# Fitting a minibinder to a helical patch on a DNA glycosylase

How do you grip a protein surface where greasy side chains sit right beside charged and polar ones? Covering a nonpolar group usually pays, while taking water from a polar group costs something unless we supply a new partner. That is the problem posed by a largely helical site on our target, the pyrimidine dimer DNA glycosylase from Acidiplasma.

Here is the target sequence: MRMWMVNPKYMCSSHLLGEHNEIHMAVGYLREGNHLGRYASEKLIQVNTMLSRHNQLVEEMLSRGYKHNSPLIFDPTEIAGHLFEWELSVVIDPKYSLNILMGRCSGCRERYLQNIGRMDLREKWEYAIHKQPNINNSSEKPKRYQVENAMQLLDDIL

And here is our starting minibinder, 88 residues long: SKRERALKKFAKLLRSYGLPEGYVEAGVKILQKVLDKKRGEKIEEIIKLAKYVFEIFLVQLIKYGVKISEEDFKKFLDDLEEILKELE

Predicted starting complex, target first:
């Protein structure tokens, strides 16, 4: 079970639909009174945003013409009332998640490049300087990664 | 050769932004790949692909902390085009 927290527009259909389903599985798992264990220690599930993330994923699914017939309904105390504070404090870094998807998934790379490539020059610059949404804390990557990431993404075009 | 001169000028352009030498070398390698892919094509097609590729390259650099103003973003692409016109 894993939440990516990446902008859903950059995700291929498999990862988009996959994360949607994995949030439903995580709610069921927690409803049974389970602890997150490694899902929390490895920063895979961010409990406090499961509903908002589900709704973001659904919005993108609908924009792609997919049907959505599985609303997410739960009592927060039923899900999180038994969890330890360190499980509730997990924050997923969307820059880190994006880097994994770009290295792992050609479909996500293609969508990312298409979304960036369709921007005009001003839009590209505005996107480039824009900070990530504040619902997730993120760590700055060391500068030495920057060119390597750009080269990897551009190999799909060249 | 014209190609070697253009690549040398492009390396100098990248250095003018204060990029570490490893980043300069990576950018030059990317331009070499553009030129190889468009070998024998009209200069307009080379410029088109190069601009597309280096717009995304600049987005990545800025996203990960290289400070480039909107004016310098545009100027870089204009300077790249001027360098590539020397291949005619």
């Amino acid at each position: 079970m894993r939440m990516w927290m990446v902008n859903p527009k950059y995700m291929c259909s498999s990862h988009l639909l996959g994360e949607h389903n994995e949030i439903h599985m995580a709610v069921g798992y927690l409803r049974e009174g389970n602890h997150l264990g490694r899902y929390a220690s490895e920063k895979l599930i961010q409990v406090n945003t499961m509903l908002s993330r589900h709704n973001q994923l659904v919005e993108e699914m609908l924009s792609r013409g997919y049907k959505h017939n599985s609303p997410l309904i739960f009592d927060p105390t039923e899900i999180a009332g038994h969890l330890f504070e360190w499980e509730l404090s997990v924050v997923i870094d969307p820059k880190y998640s994006l880097n994994i998807l770009m290295g792992r998934c050609s479909g996500c790379r293609e969508r990312y490049l298409q979304n960036i490539g369709r921007m005009d020059l001003r839009e590209k610059w505005e996107y480039a300087i824009h900070k990530q949404p504040n619902i997730n804390n993120s760590s700055e990557k060391p500068k030495r990664y920057q060119v390597e990431n750009a080269m990897q993404l551009l190999d799909d075009i060249l | 050769s014209k190609r070697e001169r253009a690549l040398k000028k492009f390396a100098k352009l990248l250095r003018s932004y204060g990029l570490p030498e490893g980043y300069v070398e990576a950018g030059v390698k990317i331009l070499q790949k553009v030129l190889d892919k468009k070998r024998g094509e009209k200069i307009e097609e080379i410029i088109k692909l190069a601009k597309y590729v280096f717009e995304i390259f600049l987005v990545q650099l800025i996203k990960y902390g290289v400070k480039i103003s909107e004016e310098d973003f545009k100027k870089f692409l204009d300077d790249l085009e001027e360098i590539l016109k020397e291949l005619e």

The binder meets the target mainly through helices 2, 3 and 4. All structures and binding effects here are computed rather than measured, so they may be mistaken. Each variant is made from the baseline, the best design so far, and compared with it.

## I30T

We begin on binder helix 2, where I30 rests against target L154. Try threonine, and predicted binding drops. The variant has no reliable pose, but a smaller, more polar side chain plausibly covers that leucine less well. We keep I30.

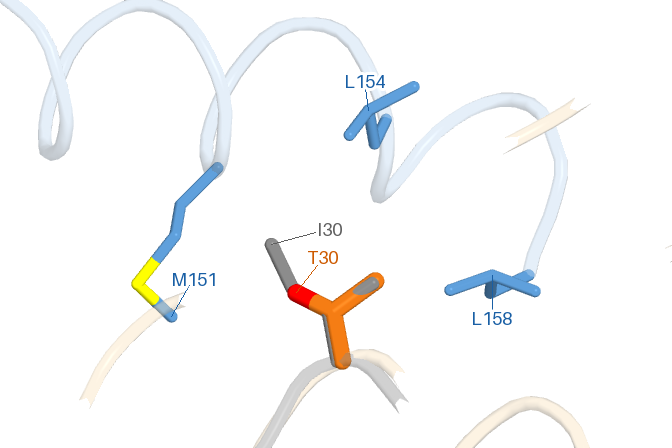
I30T overlaid on the baseline pose near target M151, L154 and L158, with the old side chain gray, the new one orange and target residues blue. Each close-up shows one of several predicted models, with close polar atoms joined by dashes; the text goes by what most predictions agree on, which may be fewer bonds.

## E55L and Y64S

Both mutations fall on binder helix 3. E55 touches target L121 and forms a salt bridge with K124, while Y64 lies against target Q146. The modelled interface is likely worse than the baseline's, so neither stays. Losing the charge pair or the ring could be responsible, and we cannot separate them.

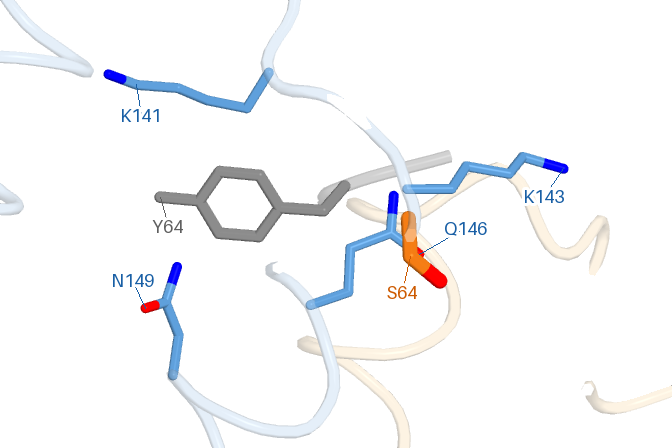
Y64S overlaid on the baseline pose, with target K141, K143, Q146 and N149.

## A26S and Y52N

Binder A26, on helix 2, touches target M151, and Y52, on helix 3, touches target I157. Taken together, A26S and Y52N appear to disfavor binding in the prediction, and we leave them behind. The new contacts are uncertain, though small polar groups may be poor partners for these nonpolar neighbors.

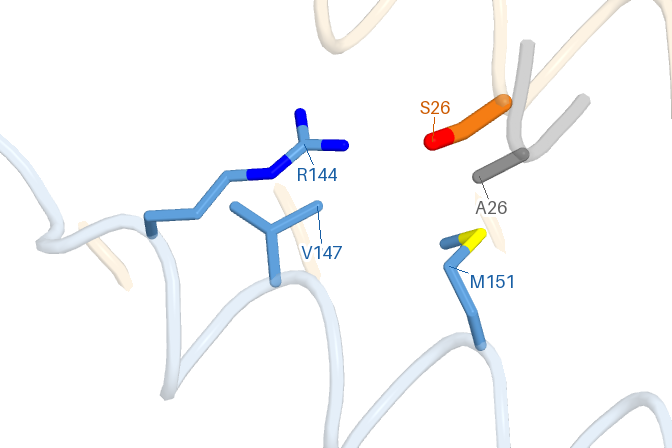
A26S beside target R144, V147 and M151.

## I62L

Now we just move a branch, changing I62 to leucine where helix 3 meets target A128 and I129. For this binder, the mutation is predicted to hinder binding. We have no dependable structure, but the two residues are similarly greasy, which points toward shape. Isoleucine stays.

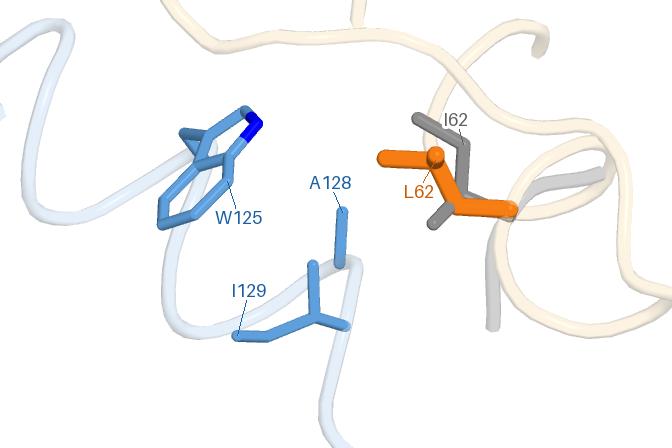
I62L with target W125, A128 and I129.

## L49V

Binder L49, on helix 3, only grazes target I157 and L158. Shorten it to valine, and modelled binding falls. Such marginal contacts don't explain the loss, and the variant's pose is unresolved. We keep leucine.

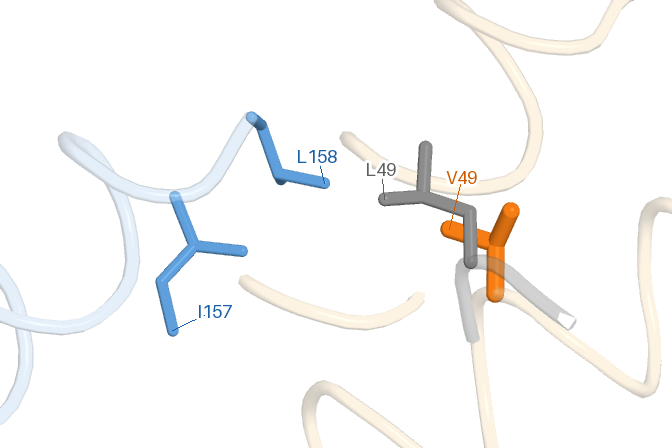
L49V near target I157 and L158.

## V59I

V59I adds a carbon where helix 3 nestles among target K124, Y127 and A128. The predicted interface is likely poorer than the baseline's, so valine remains. Perhaps there is no spare room, although we have no trustworthy pose to check.

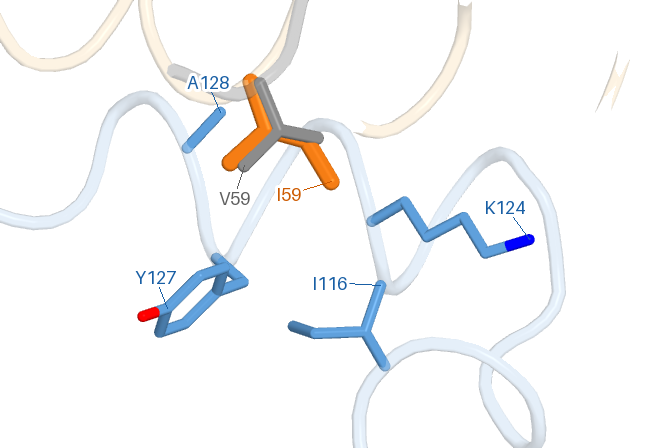
V59I among target I116, K124, Y127 and A128.

## Q60L

Next door, binder Q60 hydrogen-bonds to target Y112 and leans on A150 and L153. Taken on its own, Q60L appears to favor binding in the model, and it becomes our baseline.

The leucine lies against target Y112 and L154. Binder I56 picks up target I116 and G117, and binder I62 picks up W125, while binder K37 and Y52 lose their hold near the target's C-terminus. Better nonpolar packing may outweigh the lost hydrogen bonds.

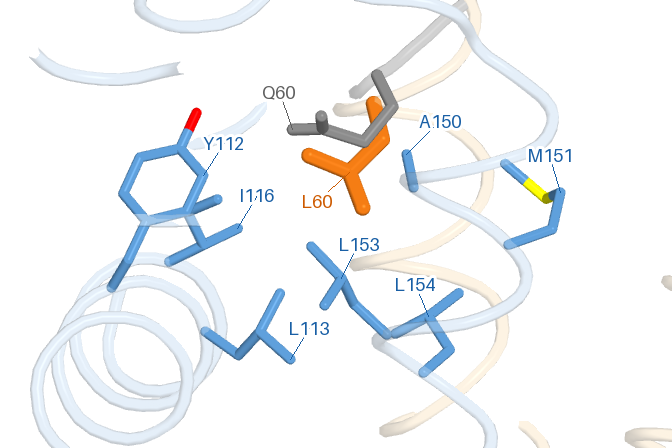
Q60L surrounded by target residues including Y112, A150, L153 and L154.

## I62E and Y64R

This variant puts two charges on helix 3. In the baseline, I62 touches target W125, A128 and I129, and Y64 just brushes target N99. The pair is predicted to hinder binding severely, and we drop it. No reliable pose emerges. A carboxylate against that nonpolar patch is a reasonable suspect, but the arginine may contribute.

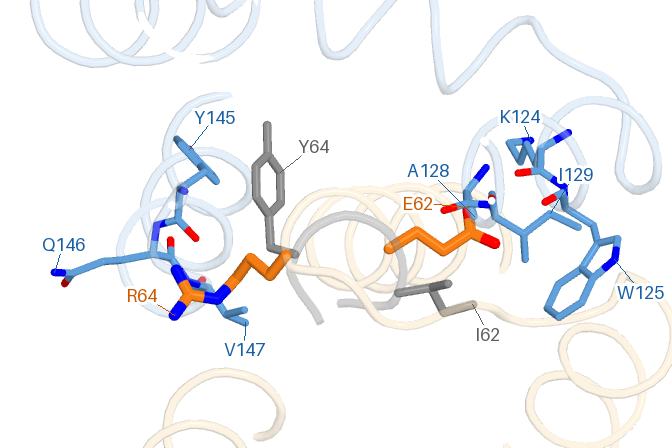
I62E and Y64R overlaid on the baseline pose, with target W125, A128, I129 and Q146.

## V59I and I62L

Here two earlier mutations come together. Binder V59 now contacts target I116, K124, Y127 and A128, sharing that alanine with binder I62. Try both, and computed binding drops sharply, so neither is kept. The geometry is uncertain, but each was also unfavorable alone on the starting design, suggesting that this stretch is particular about shape.

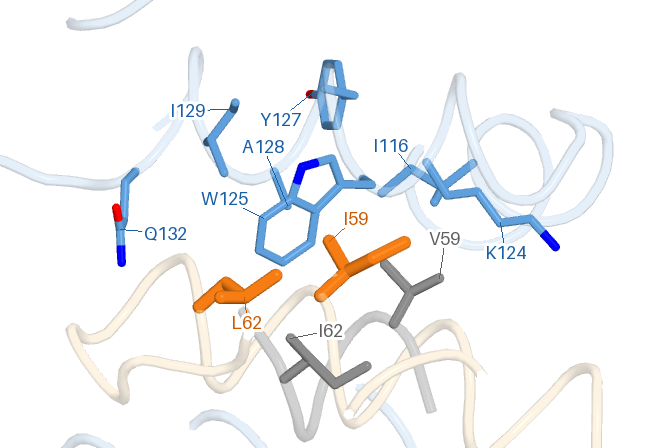
V59I and I62L facing target K124, W125, Y127, A128 and I129.

## K63P

Binder K63, on helix 3, hydrogen-bonds to the backbone of target Y127 and H130 and rests on Y127 and A128. With proline there, the predicted interface is likely far worse than the baseline's.

The proline touches target A128 and Q132, the binder shifts, and its V59 loses target A128. The lysine's hydrogen bonds are gone, but proline also lacks a backbone NH and may distort the helix. We keep lysine.

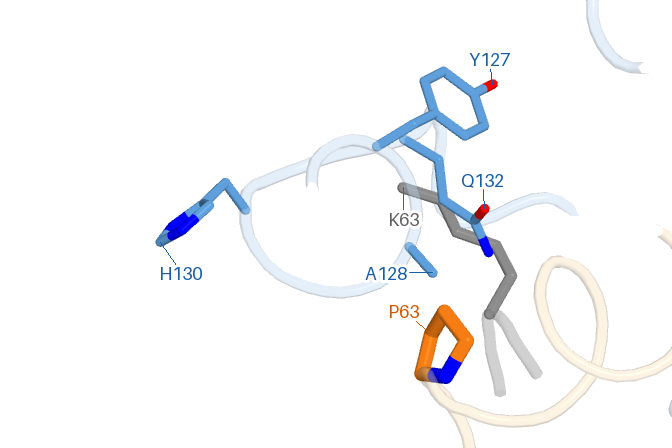
K63P with target Y127, A128, H130 and Q132.

## Y23K

Back on binder helix 2, Y23 covers target V147. By itself, Y23K appears to disfavor modelled binding strongly, and the baseline stands. We cannot place the lysine with confidence, but a flexible, charged chain is probably a poor substitute for a broad ring over valine.

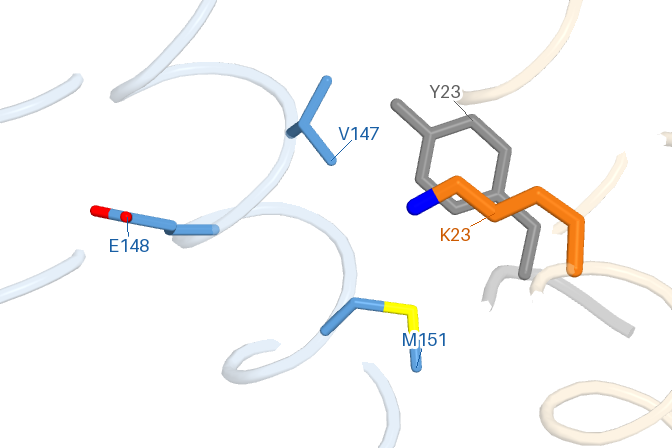
Y23K near target V147, E148 and M151.

## Y23W and L61V

Now the ring over target V147 becomes tryptophan, and L61, on helix 3 with no stable target contact, becomes valine. For this binder, the pair is predicted to help binding, and we carry both forward.

W23 spans target P142, V147 and A150, while V61 still makes no lasting contact. Binder P20, K29 and K37 gain contacts, as I56 and L60 give some up. The larger ring is a tempting explanation, but no variant isolates it from L61V.

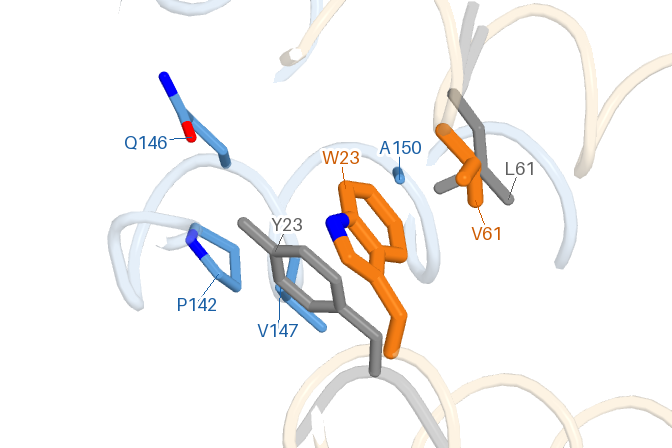
Y23W and L61V, with the old binder overlaid on the new pose beside target P142, Q146, V147 and A150.

## L60Q

What if we restore glutamine at binder position 60, where leucine currently touches target Y112, A150 and L153? Binding falls, according to the model. Glutamine recovers its hydrogen bond to Y112 and still touches the other two, so that bond apparently fails to repay the cost of burying the amide. Leucine stays.

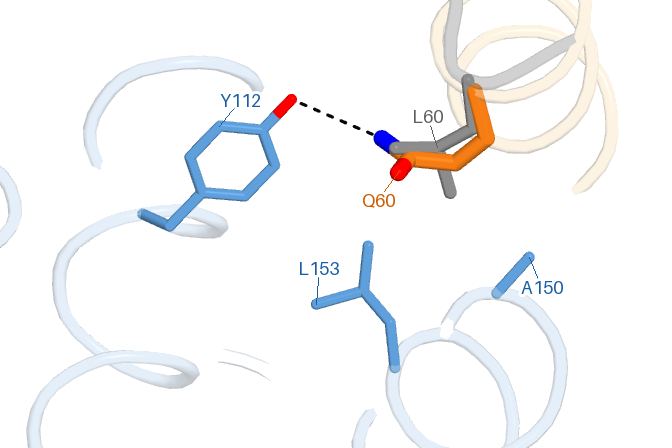
L60Q with target Y112, A150 and L153.

## Y64F

Y64F removes a hydroxyl from helix 3. In this baseline, the tyrosine hydrogen-bonds to target N99 and lies against N99 and Q146. The predicted interface is likely far better, and this variant becomes the baseline.

Phenylalanine keeps both neighbors and adds target K95 and Y96. Binder I30 also gains target M151 and L158, and binder I56 regains I116. Without a hydroxyl to accommodate, the ring may settle more closely against the target helix.

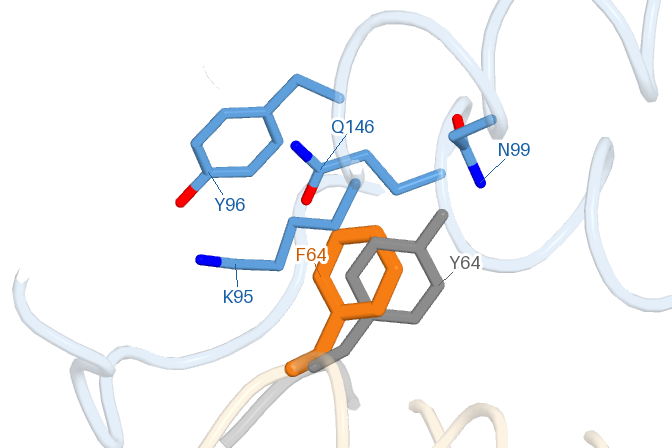
Y64F among target K95, Y96, N99 and Q146.

## K74N

Over on binder helix 4, K74 leans on target L121. Taken alone, K74N appears neutral for predicted binding. Asparagine hardly reaches L121, and other contacts come and go, which suggests that this lysine contributes little. We leave the baseline as it is.

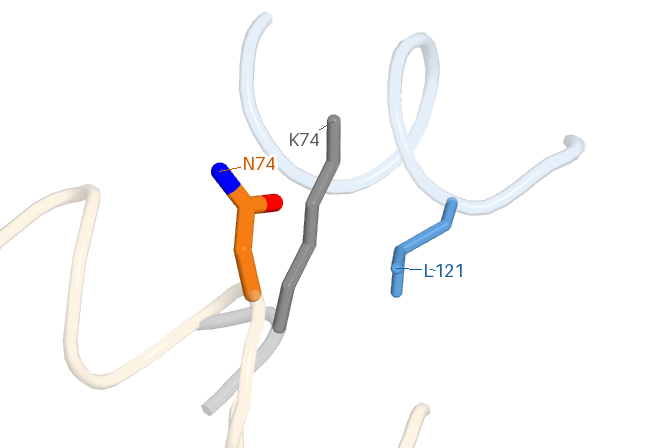
K74N beside target L121.

## K63Y

We return to binder K63, with its hydrogen bonds to the backbone of target Y127 and H130, and substitute tyrosine. For this binder, the mutation is predicted to be roughly neutral, so lysine stays.

The ring touches target K95, L98, Y127 and A128, and that packing may make up for the lost bonds. It also suggests that proline's trouble went beyond losing them.

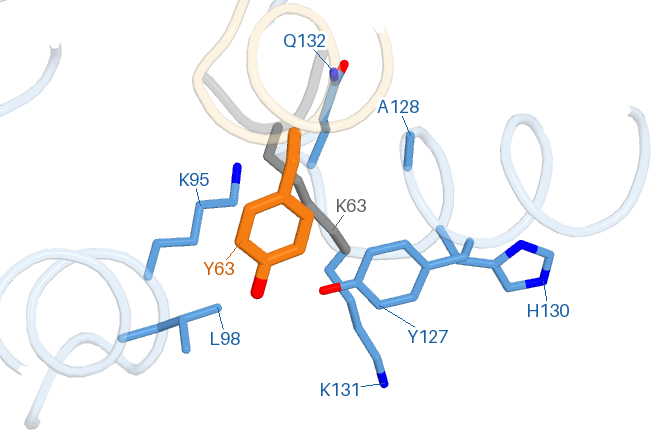
K63Y with target residues including K95, L98, Y127 and A128.

## L60D and K63L

Binder L60 now sits against target M102, A150 and L153, and K63 still holds the target backbone. Try aspartate at 60 and leucine at 63, and modelled binding holds about steady.

D60 retains only target A150, while L63 touches target K95 and A128, and binder I62 gains a backbone hydrogen bond to target Q132. These contacts don't readily explain why a charge is tolerated at 60; one mutation might offset the other. We adopt neither.

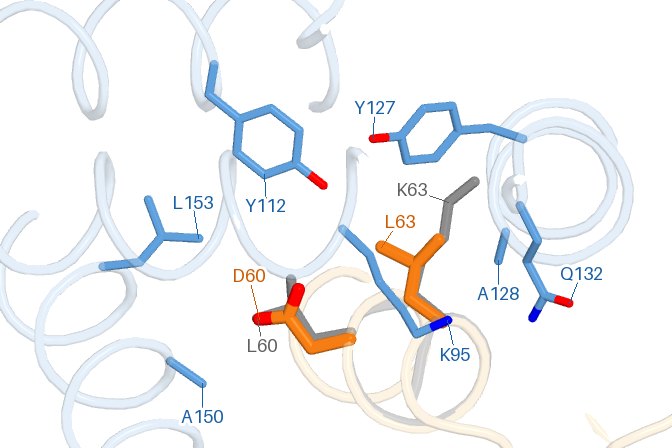
L60D and K63L with target residues including K95, A128, Q132 and A150.

## F64E

F64E replaces the binder ring that lies among target K95, Y96, N99 and Q146. The computed interface is likely worse than the baseline's. Glutamate keeps only Q146, and binder P20 and W23 both lose target P142. Even with a lysine nearby, this patch seems to prefer a ring to a negative charge, so F64 stays.

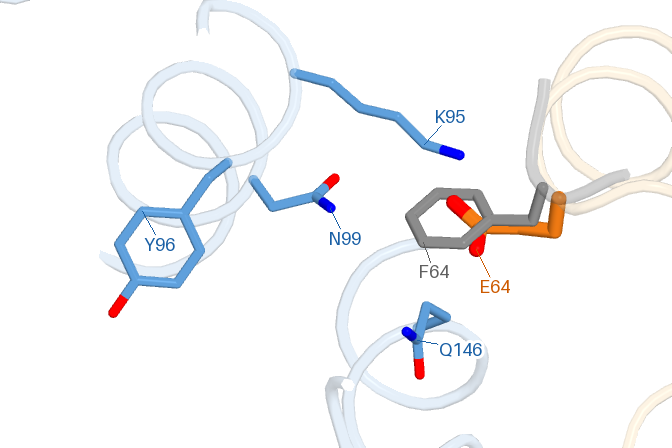
F64E with target K95, Y96, N99 and Q146.

## Q60L, Y23W, L61V and Y64F together

Our best design overall carries these four mutations and is predicted to bind far better than the start, with a confidently modelled interface.

Here is its sequence: SKRERALKKFAKLLRSYGLPEGWVEAGVKILQKVLDKKRGEKIEEIIKLAKYVFEIFLVLVIKFGVKISEEDFKKFLDDLEEILKELE

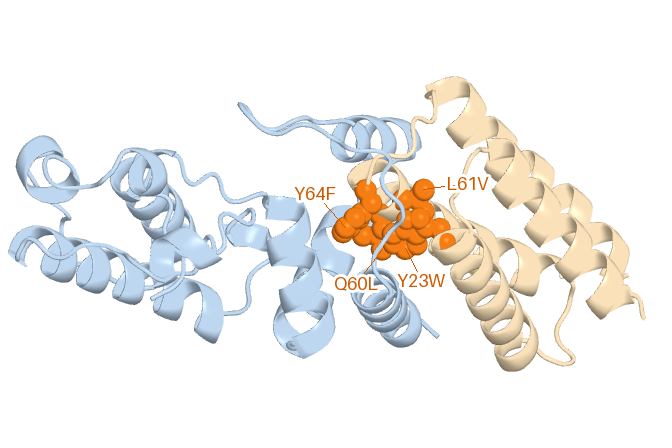
The whole final complex, with the target pale blue, the binder pale orange, and the side chains of Y23W, Q60L, L61V and Y64F as orange spheres.

So what does this target want? On binder helix 3, the predictions favor phenylalanine at 64, against target K95, Y96, N99 and Q146. They prefer leucine to glutamine at 60, although aspartate is tolerated alongside K63L. Around target A128, they favor valine at 59 and isoleucine at 62, where even close relatives fare worse.

On helix 2, they favor a large aromatic at 23 over target V147, with tryptophan tested only alongside L61V, and a nonpolar side chain at 30 against target L154. Binder K33 and E55 retain salt bridges to target D155 and K124, though neither is tested alone. There is more freedom at binder 63 and 74, which accept tyrosine and asparagine respectively.

The predictions argue against proline at 63, lysine at 23, glutamate at 64 and shortening L49. They also caution us against prizing a hydrogen bond for its own sake: at both 60 and 64, predicted binding improves when one gives way to nonpolar contact.